# Antibody Fv against a Nautiliaceae ribonuclease P protein

The target was the ribonuclease P protein component from Nautiliaceae.

Target sequence: MSGLNKKEIKDVLKKGKRFYSDNFLLYYLPSDTLKVSPIVSKKISKKAVIRNKIKRRIRYIAYNLLSNGGFAIVAKKDISEYDFEKLYEEFKKLATKIN

Starting Fv, numbered sequentially along each chain: VH: QVQLVQSGAEVKKPGSSVKVSCKASGGSISDFEFSWVRQAPGQGLEWMGWIDTFINFTNYAQKFQGRVIITADESSNTAYMELNSLKSEDTAVYYCAKQREVPVGEGSGLVSTVIDIWGQGTMVTVSS VL: DIVLTQTPLSLPVSLGDQASISCRSSQSNPYYGTNSGLHWYLQKPGQSPKLLIYKASNRYSGVPDRFSGSGSGTDFTLKISRVEAEDLGVYFCSQQESDSGITFGAGTKLELK

A model of the two together, with the target as the first chain:
Amino acid sequence: MSGLNKKEIKDVLKKGKRFYSDNFLLYYLPSDTLKVSPIVSKKISKKAVIRNKIKRRIRYIAYNLLSNGGFAIVAKKDISEYDFEKLYEEFKKLATKIN
Amino acid sequence: QVQLVQSGAEVKKPGSSVKVSCKASGGSISDFEFSWVRQAPGQGLEWMGWIDTFINFTNYAQKFQGRVIITADESSNTAYMELNSLKSEDTAVYYCAKQREVPVGEGSGLVSTVIDIWGQGTMVTVSS
Amino acid sequence: DIVLTQTPLSLPVSLGDQASISCRSSQSNPYYGTNSGLHWYLQKPGQSPKLLIYKASNRYSGVPDRFSGSGSGTDFTLKISRVEAEDLGVYFCSQQESDSGITFGAGTKLELK
């Protein structure tokens, strides 16, 4: 199972450390496993297709760059059409600050 | 500058409910995190709960779990706090309060929050 | 759970006095380090609280420089170099642990002797 369950998301949002970048708000709680849940508000897009694309981009980037932990990752903007390599490098810099 | 204007004073009977409104101006509530804090007459401050309107997430103090509901309505730019099953000890001034994010340290990427703007308060009196 | 203990609970002063208010937490903040979750508020009579100091030592916009905050870990202090009439009221410290909650101290009433 790749994501946080409903209770785990609530715990991470409630108790997790908060990290910022231009496009991402990341909530982190230490854990022995890697679990990632993207959060994309309807305020970013009312179209489910766009929100799901953003979630897929976040999951791909996060599972390649993060170590063990519980992560809830909020998209701050509609990044569905942003330059993927720039998003990846932004997230990489963010990931180095965790721990 | 953001301002928070709350609904007027209320007198309630034990066992009833109250819903206090908090209208924001000078910014959209979708950009804010809000706390609700109460103060009984002559007493200190007691945090009740918090809402992040962007991710639609609420967190309640354990004391108020099951009795408090915090919501926000973006179309009216208004946050709400509803307290159910009122008792005489719920007599207090109820404040809505806007939080803002503050960096924890340069280069850390870590962010915390602080209450920076308070509403004027709403007196709720619970009496038979 | 963090418990905040303020001392004194009442602090009588004359105008022009130096004042010092203590806030002790039961443990260091596990989320934000030594001082980043510790804030100070002033509630003047008949008013809502207002932010004075955030992250232990940073003055909020419009707060006079006679107010200063210091401390780290579990022991924090608010000082007023020369008390003025508009400084009278109740001072609260608060600790923000994360988004999980806010704890307030019981308050210190700064009042004329």
């Amino acid at each position: 199972m790749s994501g946080l369950n409903k209770k785990e998301i609530k715990d991470v949002l409630k108790k997790g450390k908060r990290f910022y970048s231009d496009n991402f708000l990341l909530y982190y709680l230490p854990s022995d496993t890697l679990k990632v849940s993207p959060i994309v508000s309807k305020k970013i897009s009312k179209k489910a297709v766009i929100r799901n694309k953003i979630k897929r981009r976040i999951r791909y980037i996060a599972y390649n760059l993060l170590s063990n932990g519980g992560f809830a990752i909020v998209a701050k903007k509609d990044i569905s059409e942003y330059d993927f390599e720039k998003l990846y490098e932004e997230f990489k810099k963010l990931a180095t600050k965790i721990n | 500058q953001v301002q928070l204007v709350q609904s007027g004073a209320e007198v309630k009977k034990p066992g009833s409910s109250v819903k206090v409104s908090c209208k924001a101006s000078g910014g959209s509530i979708s950009d804010f995190e809000f706390s609700w804090v109460r103060q009984a007459p002559g007493q200190g401050l007691e945090w009740m709960g918090w809402i992040d309107t962007f991710i639609n997430f609420t967190n309640y103090a354990q004391k108020f779990q099951g009795r408090v509901i915090i919501t926000a309505d973006e179309s009216s730019n208004t946050a709400y706090m509803e307290l159910n099953s009122l008792k005489s000890e719920d007599t207090a001034v109820y404040y809505c309060a806007k939080q803002r994010e503050v960096p924890v340290g340069e280069g850390s990427g870590l962010v915390s929050t602080v209450i920076d703007i308070w509403g004027q308060g709403t007196m709720v009196t619970v009496s038979s | 759970d963090i418990v905040l203990t303020q001392t004194p609970l009442s602090l009588p002063v004359s105008l022009g006095d130096q004042a010092s208010i203590s806030c002790r937490s039961s443990q260091s903040n596990p989320y934000y380090g030594t001082n980043s979750g510790l804030h100070w508020y002033l509630q003047k009579p008949g008013q809502s609280p207002k932010l004075l100091i955030y992250k232990a030592s940073n003055r909020y916009s419009g707060v006079p420089d006679r107010f200063s905050g210091s401390g780290s870990g579990t022991d924090f202090t608010l000082k007023i170099s020369r008390v003025e009439a508009e400084d009278l009221g109740v001072y609260f410290c608060s600790q923000q642990e994360s988004d999980s909650g806010i704890t307030f101290g019981a308050g210190t009433k700064l009042e004329l002797k």

All structures, and all gains, losses and ties in binding, were computed rather than measured.

## CDR-H3 and CDR-L3

The first mutant combined L to E at VH position 110 with D to N at VL position 99. VH L110 had rested against target K17, R18 and F19, and VL D99 had formed a salt bridge with R18. The prediction was that binding went up, and this mutant became the running best. VH E110 stayed against K17 and F19. VL N99 hydrogen-bonded to target R18 and to the backbone of L13, K14 and G16, and reached Y27. An amide can both donate and accept hydrogen bonds, which may have outweighed the lost charge, though neither replacement was tested alone.

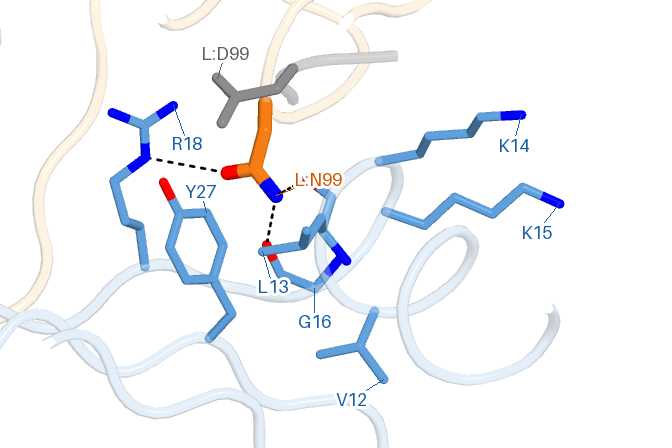
VL D to N at position 99 beside target L13, K14, G16, R18 and Y27, with the old side chain gray, the new one orange and the target blue. Only one of the repeated predictions is pictured each time, with dashes for its possible hydrogen bonds; a bond that most other predictions lack is treated as absent in the text.

Next came E to L at VH position 101 and G to S at VH position 109. VH E101 had paired with target R18 and touched Y20, while VH G109 bonded backbone to backbone with Y20. As a result, predicted affinity was gained, and both replacements were carried forward. Both positions kept their Y20 contacts, and VH D52 gained a hydrogen bond to target Y27. With VH E33 already pairing with R18, a nonpolar neighbor may have served better than another acid.

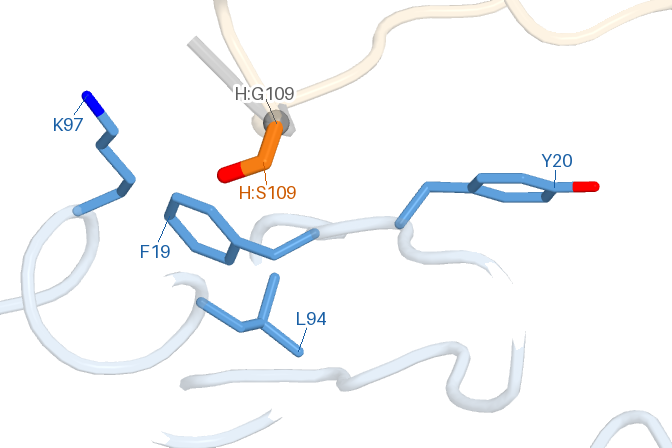
VH G to S at position 109 beside target F19, Y20, L94 and K97.

E to Y at VH position 110 was paired with S to K at VL position 98. VH E110 had lain against target F19, and VL S98 had grazed K14. Modelled binding afterwards was reduced relative to the running best. VH Y110 touched K17 and F19, but VL K98 only brushed K14 and K15. Removing an acid and adding a base probably suited this lysine-rich surface poorly.

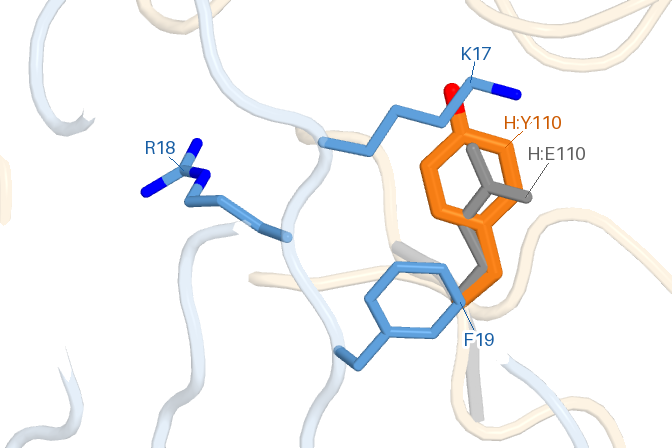
VH E to Y at position 110 beside target K17, R18 and F19.

## CDR-H2 and the target strand at R18

In VH, F to N at position 54 came with F to W at position 57. VH F54 had nestled among target S41, K43, I44 and V74, and VH F57 had covered K10, L13 and K14. The complex was expected to form less readily. VH N54 kept only a hydrogen bond to K43, and VH W57 lost K14. Vacating the nonpolar patch at I44 and V74 was a likely cost.

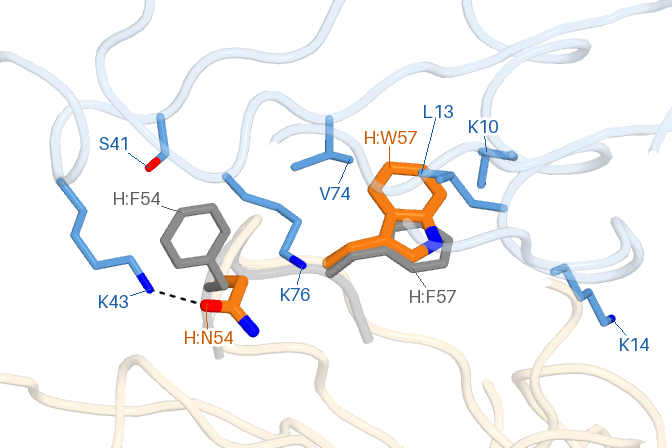
VH F to N at position 54 and F to W at position 57 among target K10, L13, K14, S41, K43 and V74.

V to S at VH position 111 accompanied N to K at VL position 99. VH V111 had touched target R18 and Y20 and bonded to the R18 backbone, while VL N99 held its hydrogen-bond network. The substitutions greatly reduced computed affinity. VH S111 kept the backbone bond but lost its packing against R18. VL K99 gave up the bonds to L13, G16 and R18 and sat near R18, which probably repelled it.

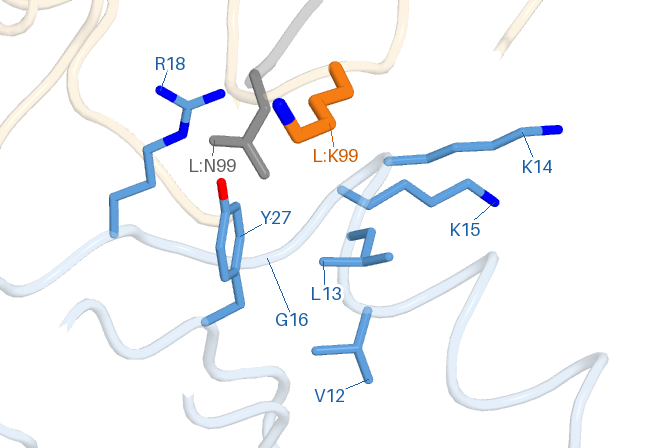
VL N to K at position 99 beside target L13, K14, G16, R18 and Y27.

Another mutant carried L to R at VH position 101 and V to T at VH position 111, where both old side chains had touched target Y20. Here the pair sharply lowered predicted binding. VH R101 brought positive charge close to target R18, and VH T111 retained only its backbone bond. Repulsion and lost nonpolar contact could both have contributed.

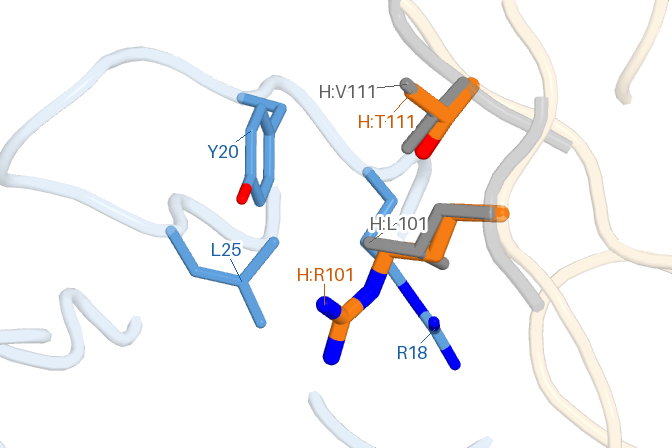
VH L to R at position 101 and V to T at position 111 beside target R18, Y20 and L25.

V to F at VH position 111, against target R18 and Y20, was tried with P to N at VL position 30, which had no lasting target contact. The computed call was that binding went down. VH F111 kept the backbone bond and Y20 but no longer lay against R18, and VL N30 stayed clear of the target. Valine's compact shape may have fitted better, or losing proline may have loosened CDR-L1.

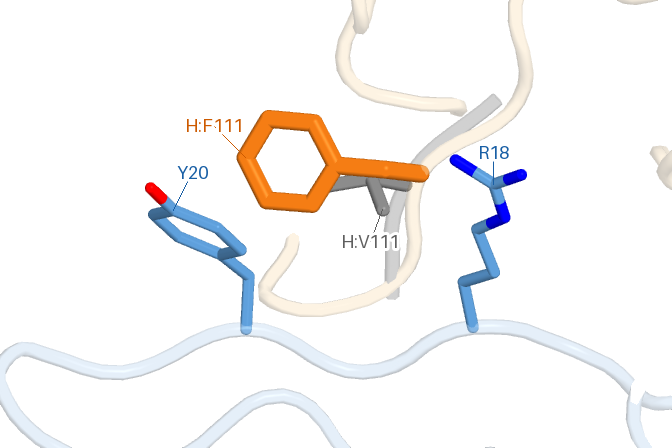
VH V to F at position 111 beside target R18 and Y20.

## The lysines around the site

T to Y at VH position 53 was combined with Y to A at VL position 31. The backbone of VH T53 had bonded to target K43, and VL Y31 had leaned on K15. Predicted affinity was neither gained nor lost to any clear degree, so the running best stood. VH Y53 kept the bond and added packing against K43, while VL A31 merely grazed K17. Either both positions were tolerant or their effects cancelled.

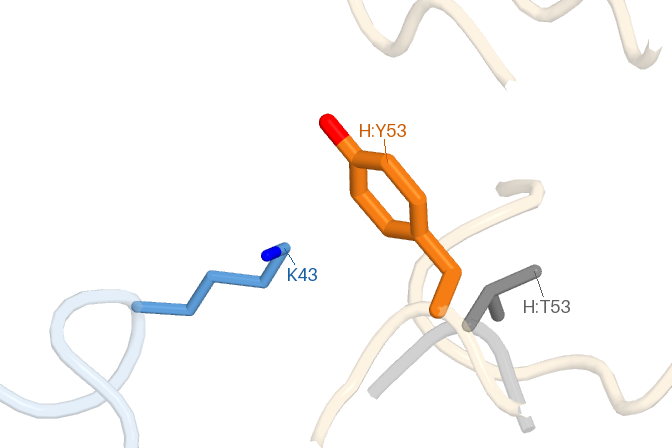
VH T to Y at position 53 beside target K43.

F to R at VH position 57 and S to R at VL position 98 followed. VH F57 had spanned target K10, L13 and K14, and VL S98 had skimmed K14. Binding after these replacements was much reduced in the model. VH R57 held only L13, although VL R98 bonded to the K15 backbone. Lost aromatic packing and added positive charge among lysines were plausible causes.

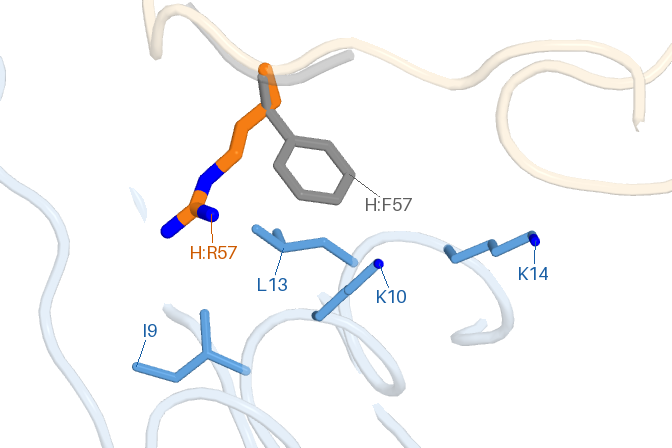
VH F to R at position 57 beside target K10, L13 and K14.

In VH, E to D at position 33 joined S to D at position 109. VH E33 had formed a salt bridge with target R18, and VH S109 a backbone bond with Y20. This complex was predicted to form far less readily. Both interactions survived, and VH D109 even touched target L94 and paired with K97. The contacts did not explain the loss.

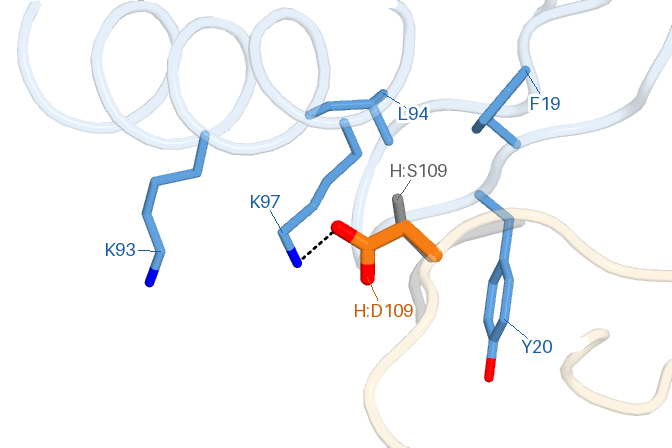
VH S to D at position 109 beside target Y20, L94 and K97.

N to R at VH position 59 came with Y to N at VL position 31, positions that had contacted target K14 and K15 respectively. These substitutions reduced modelled affinity. VH R59 set its charge beside K14, likely an unfavorable pairing, and VL N31 made only glancing contact with K15 and K17.

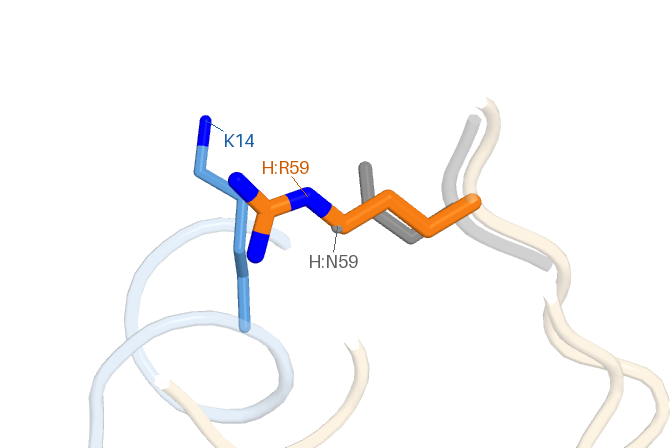
VH N to R at position 59 beside target K14.

## The face spanning target L13, R18 and L25

E to Q at VH position 33 was paired with L to F at VH position 101. VH E33 had bridged to target R18, and VH L101 had touched Y20. Here the replacements lowered computed binding. VH Q33 only brushed R18 and Y27, while VH F101 moved onto R18 and L25. The missing salt bridge was a plausible cause, though the bulkier ring may have shared the blame.

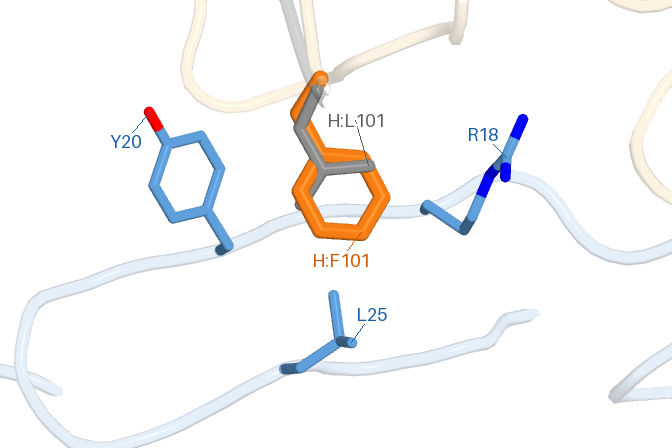
VH L to F at position 101 beside target R18, Y20 and L25.

I to P at VH position 55 accompanied Y to M at VL position 31. VH I55 had sat against target L13, I39 and V74, and VL Y31 against K15. The prediction was that binding went far down. VL M31 preserved its contact, but VH P55 reached only V74. Proline probably left the hydrophobic patch underfilled and may have distorted CDR-H2.

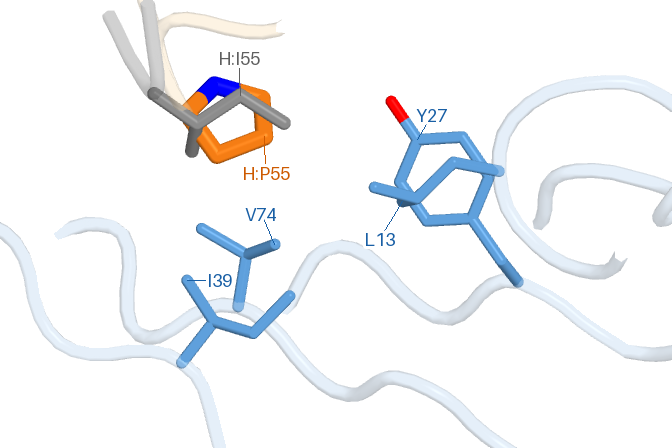
VH I to P at position 55 beside target L13, I39 and V74.

E to Q at VH position 110, next to target F19, was tried with Y to F at VL position 31, next to K15. Expected affinity came out about even, and neither replacement was kept. VH Q110 touched K17 and F19, and VL F31 touched K15 and G16. Apparently neither the acid's charge nor the tyrosine hydroxyl was essential.

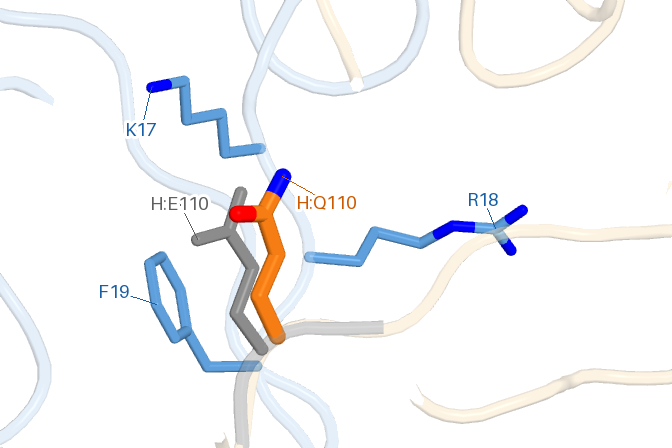
VH E to Q at position 110 beside target K17, R18 and F19.

In VH, V to L at position 111 came with T to R at position 113. VH V111 had contacted target R18 and Y20, and VH T113 had grazed R18. Predicted binding afterwards was greatly reduced. VH L111 lost its packing against R18, and VH R113 pressed against that arginine, again suggesting charge repulsion.

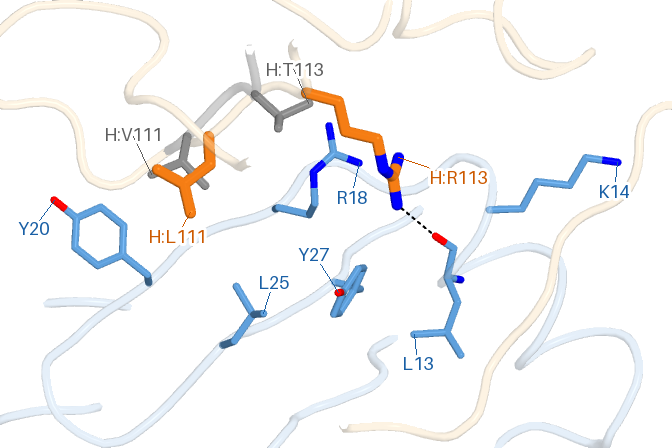
VH V to L at position 111 and T to R at position 113 near target R18, Y20, L25 and Y27.

F to L at VH position 57 was combined with T to I at VH position 113. VH F57 had covered target K10, L13 and K14, and VH T113 had just reached R18. The complex was modelled as forming less readily. VH L57 kept the same partners and VH I113 settled against R18, but the hydrogen bonds from VH D52 to target Y27 and from VH F54 to K43 disappeared. A small shift of CDR-H2 may have been responsible.

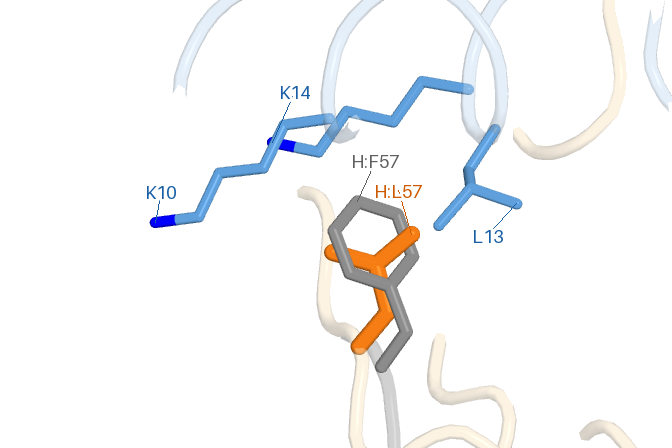
VH F to L at position 57 beside target K10, L13 and K14.

L to M at VH position 101 was paired with S to G at VL position 100. VH L101 had touched target Y20, and VL S100 no longer had a persistent contact. The substitutions enhanced predicted affinity, and both were kept. VH M101 lay against target R18 and L25, while VL G100 made no steady contact. Flexible, uncharged methionine may have fitted well along the arginine, though glycine could also have relaxed CDR-L3.

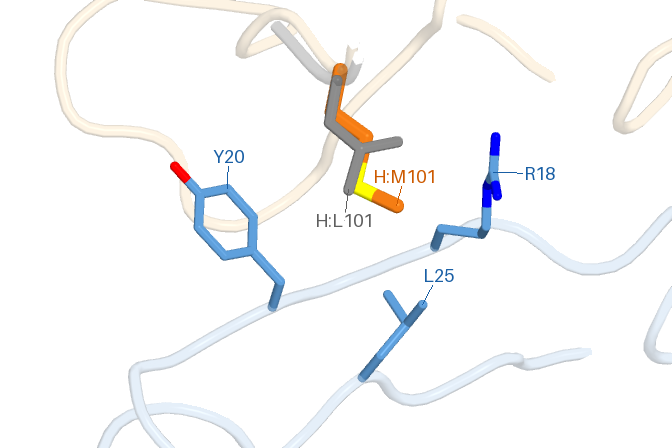
VH L to M at position 101 beside target R18, Y20 and L25.

## The whole interface

That last mutant was the best overall, with a confidently modelled interface and far better predicted binding than the start. Its new residues were VH M101, S109 and E110, and VL N99 and G100.

Final sequence: VH: QVQLVQSGAEVKKPGSSVKVSCKASGGSISDFEFSWVRQAPGQGLEWMGWIDTFINFTNYAQKFQGRVIITADESSNTAYMELNSLKSEDTAVYYCAKQRMVPVGEGSSEVSTVIDIWGQGTMVTVSS VL: DIVLTQTPLSLPVSLGDQASISCRSSQSNPYYGTNSGLHWYLQKPGQSPKLLIYKASNRYSGVPDRFSGSGSGTDFTLKISRVEAEDLGVYFCSQQESNGGITFGAGTKLELK

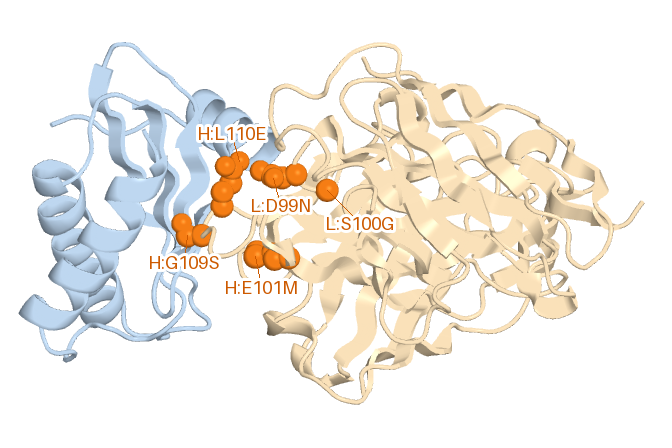
The final complex, with the target pale blue, the binder pale orange and side chains that differ from the start as orange spheres.

Because replacements came in pairs, preferences at single positions remained inferences. Around target R18, the predictions favored glutamate at VH 33, a flexible nonpolar side chain at VH 101, valine at VH 111 and a hydrogen-bonding amide at VL 99. The backbones of VH 109 and 111 paired with the target strand at Y20 and R18. In CDR-H2, they favored hydrophobic VH F54, I55 and F57 over target L13, I39, I44, V74 and the nearby lysines. VH 110 and VL 31 seemed more tolerant.

The predictions argued against adding lysine or arginine near target R18 and K14, and against shrinking the hydrophobic CDR-H2 side chains. An extra salt bridge on this basic surface was no guarantee of better predicted binding.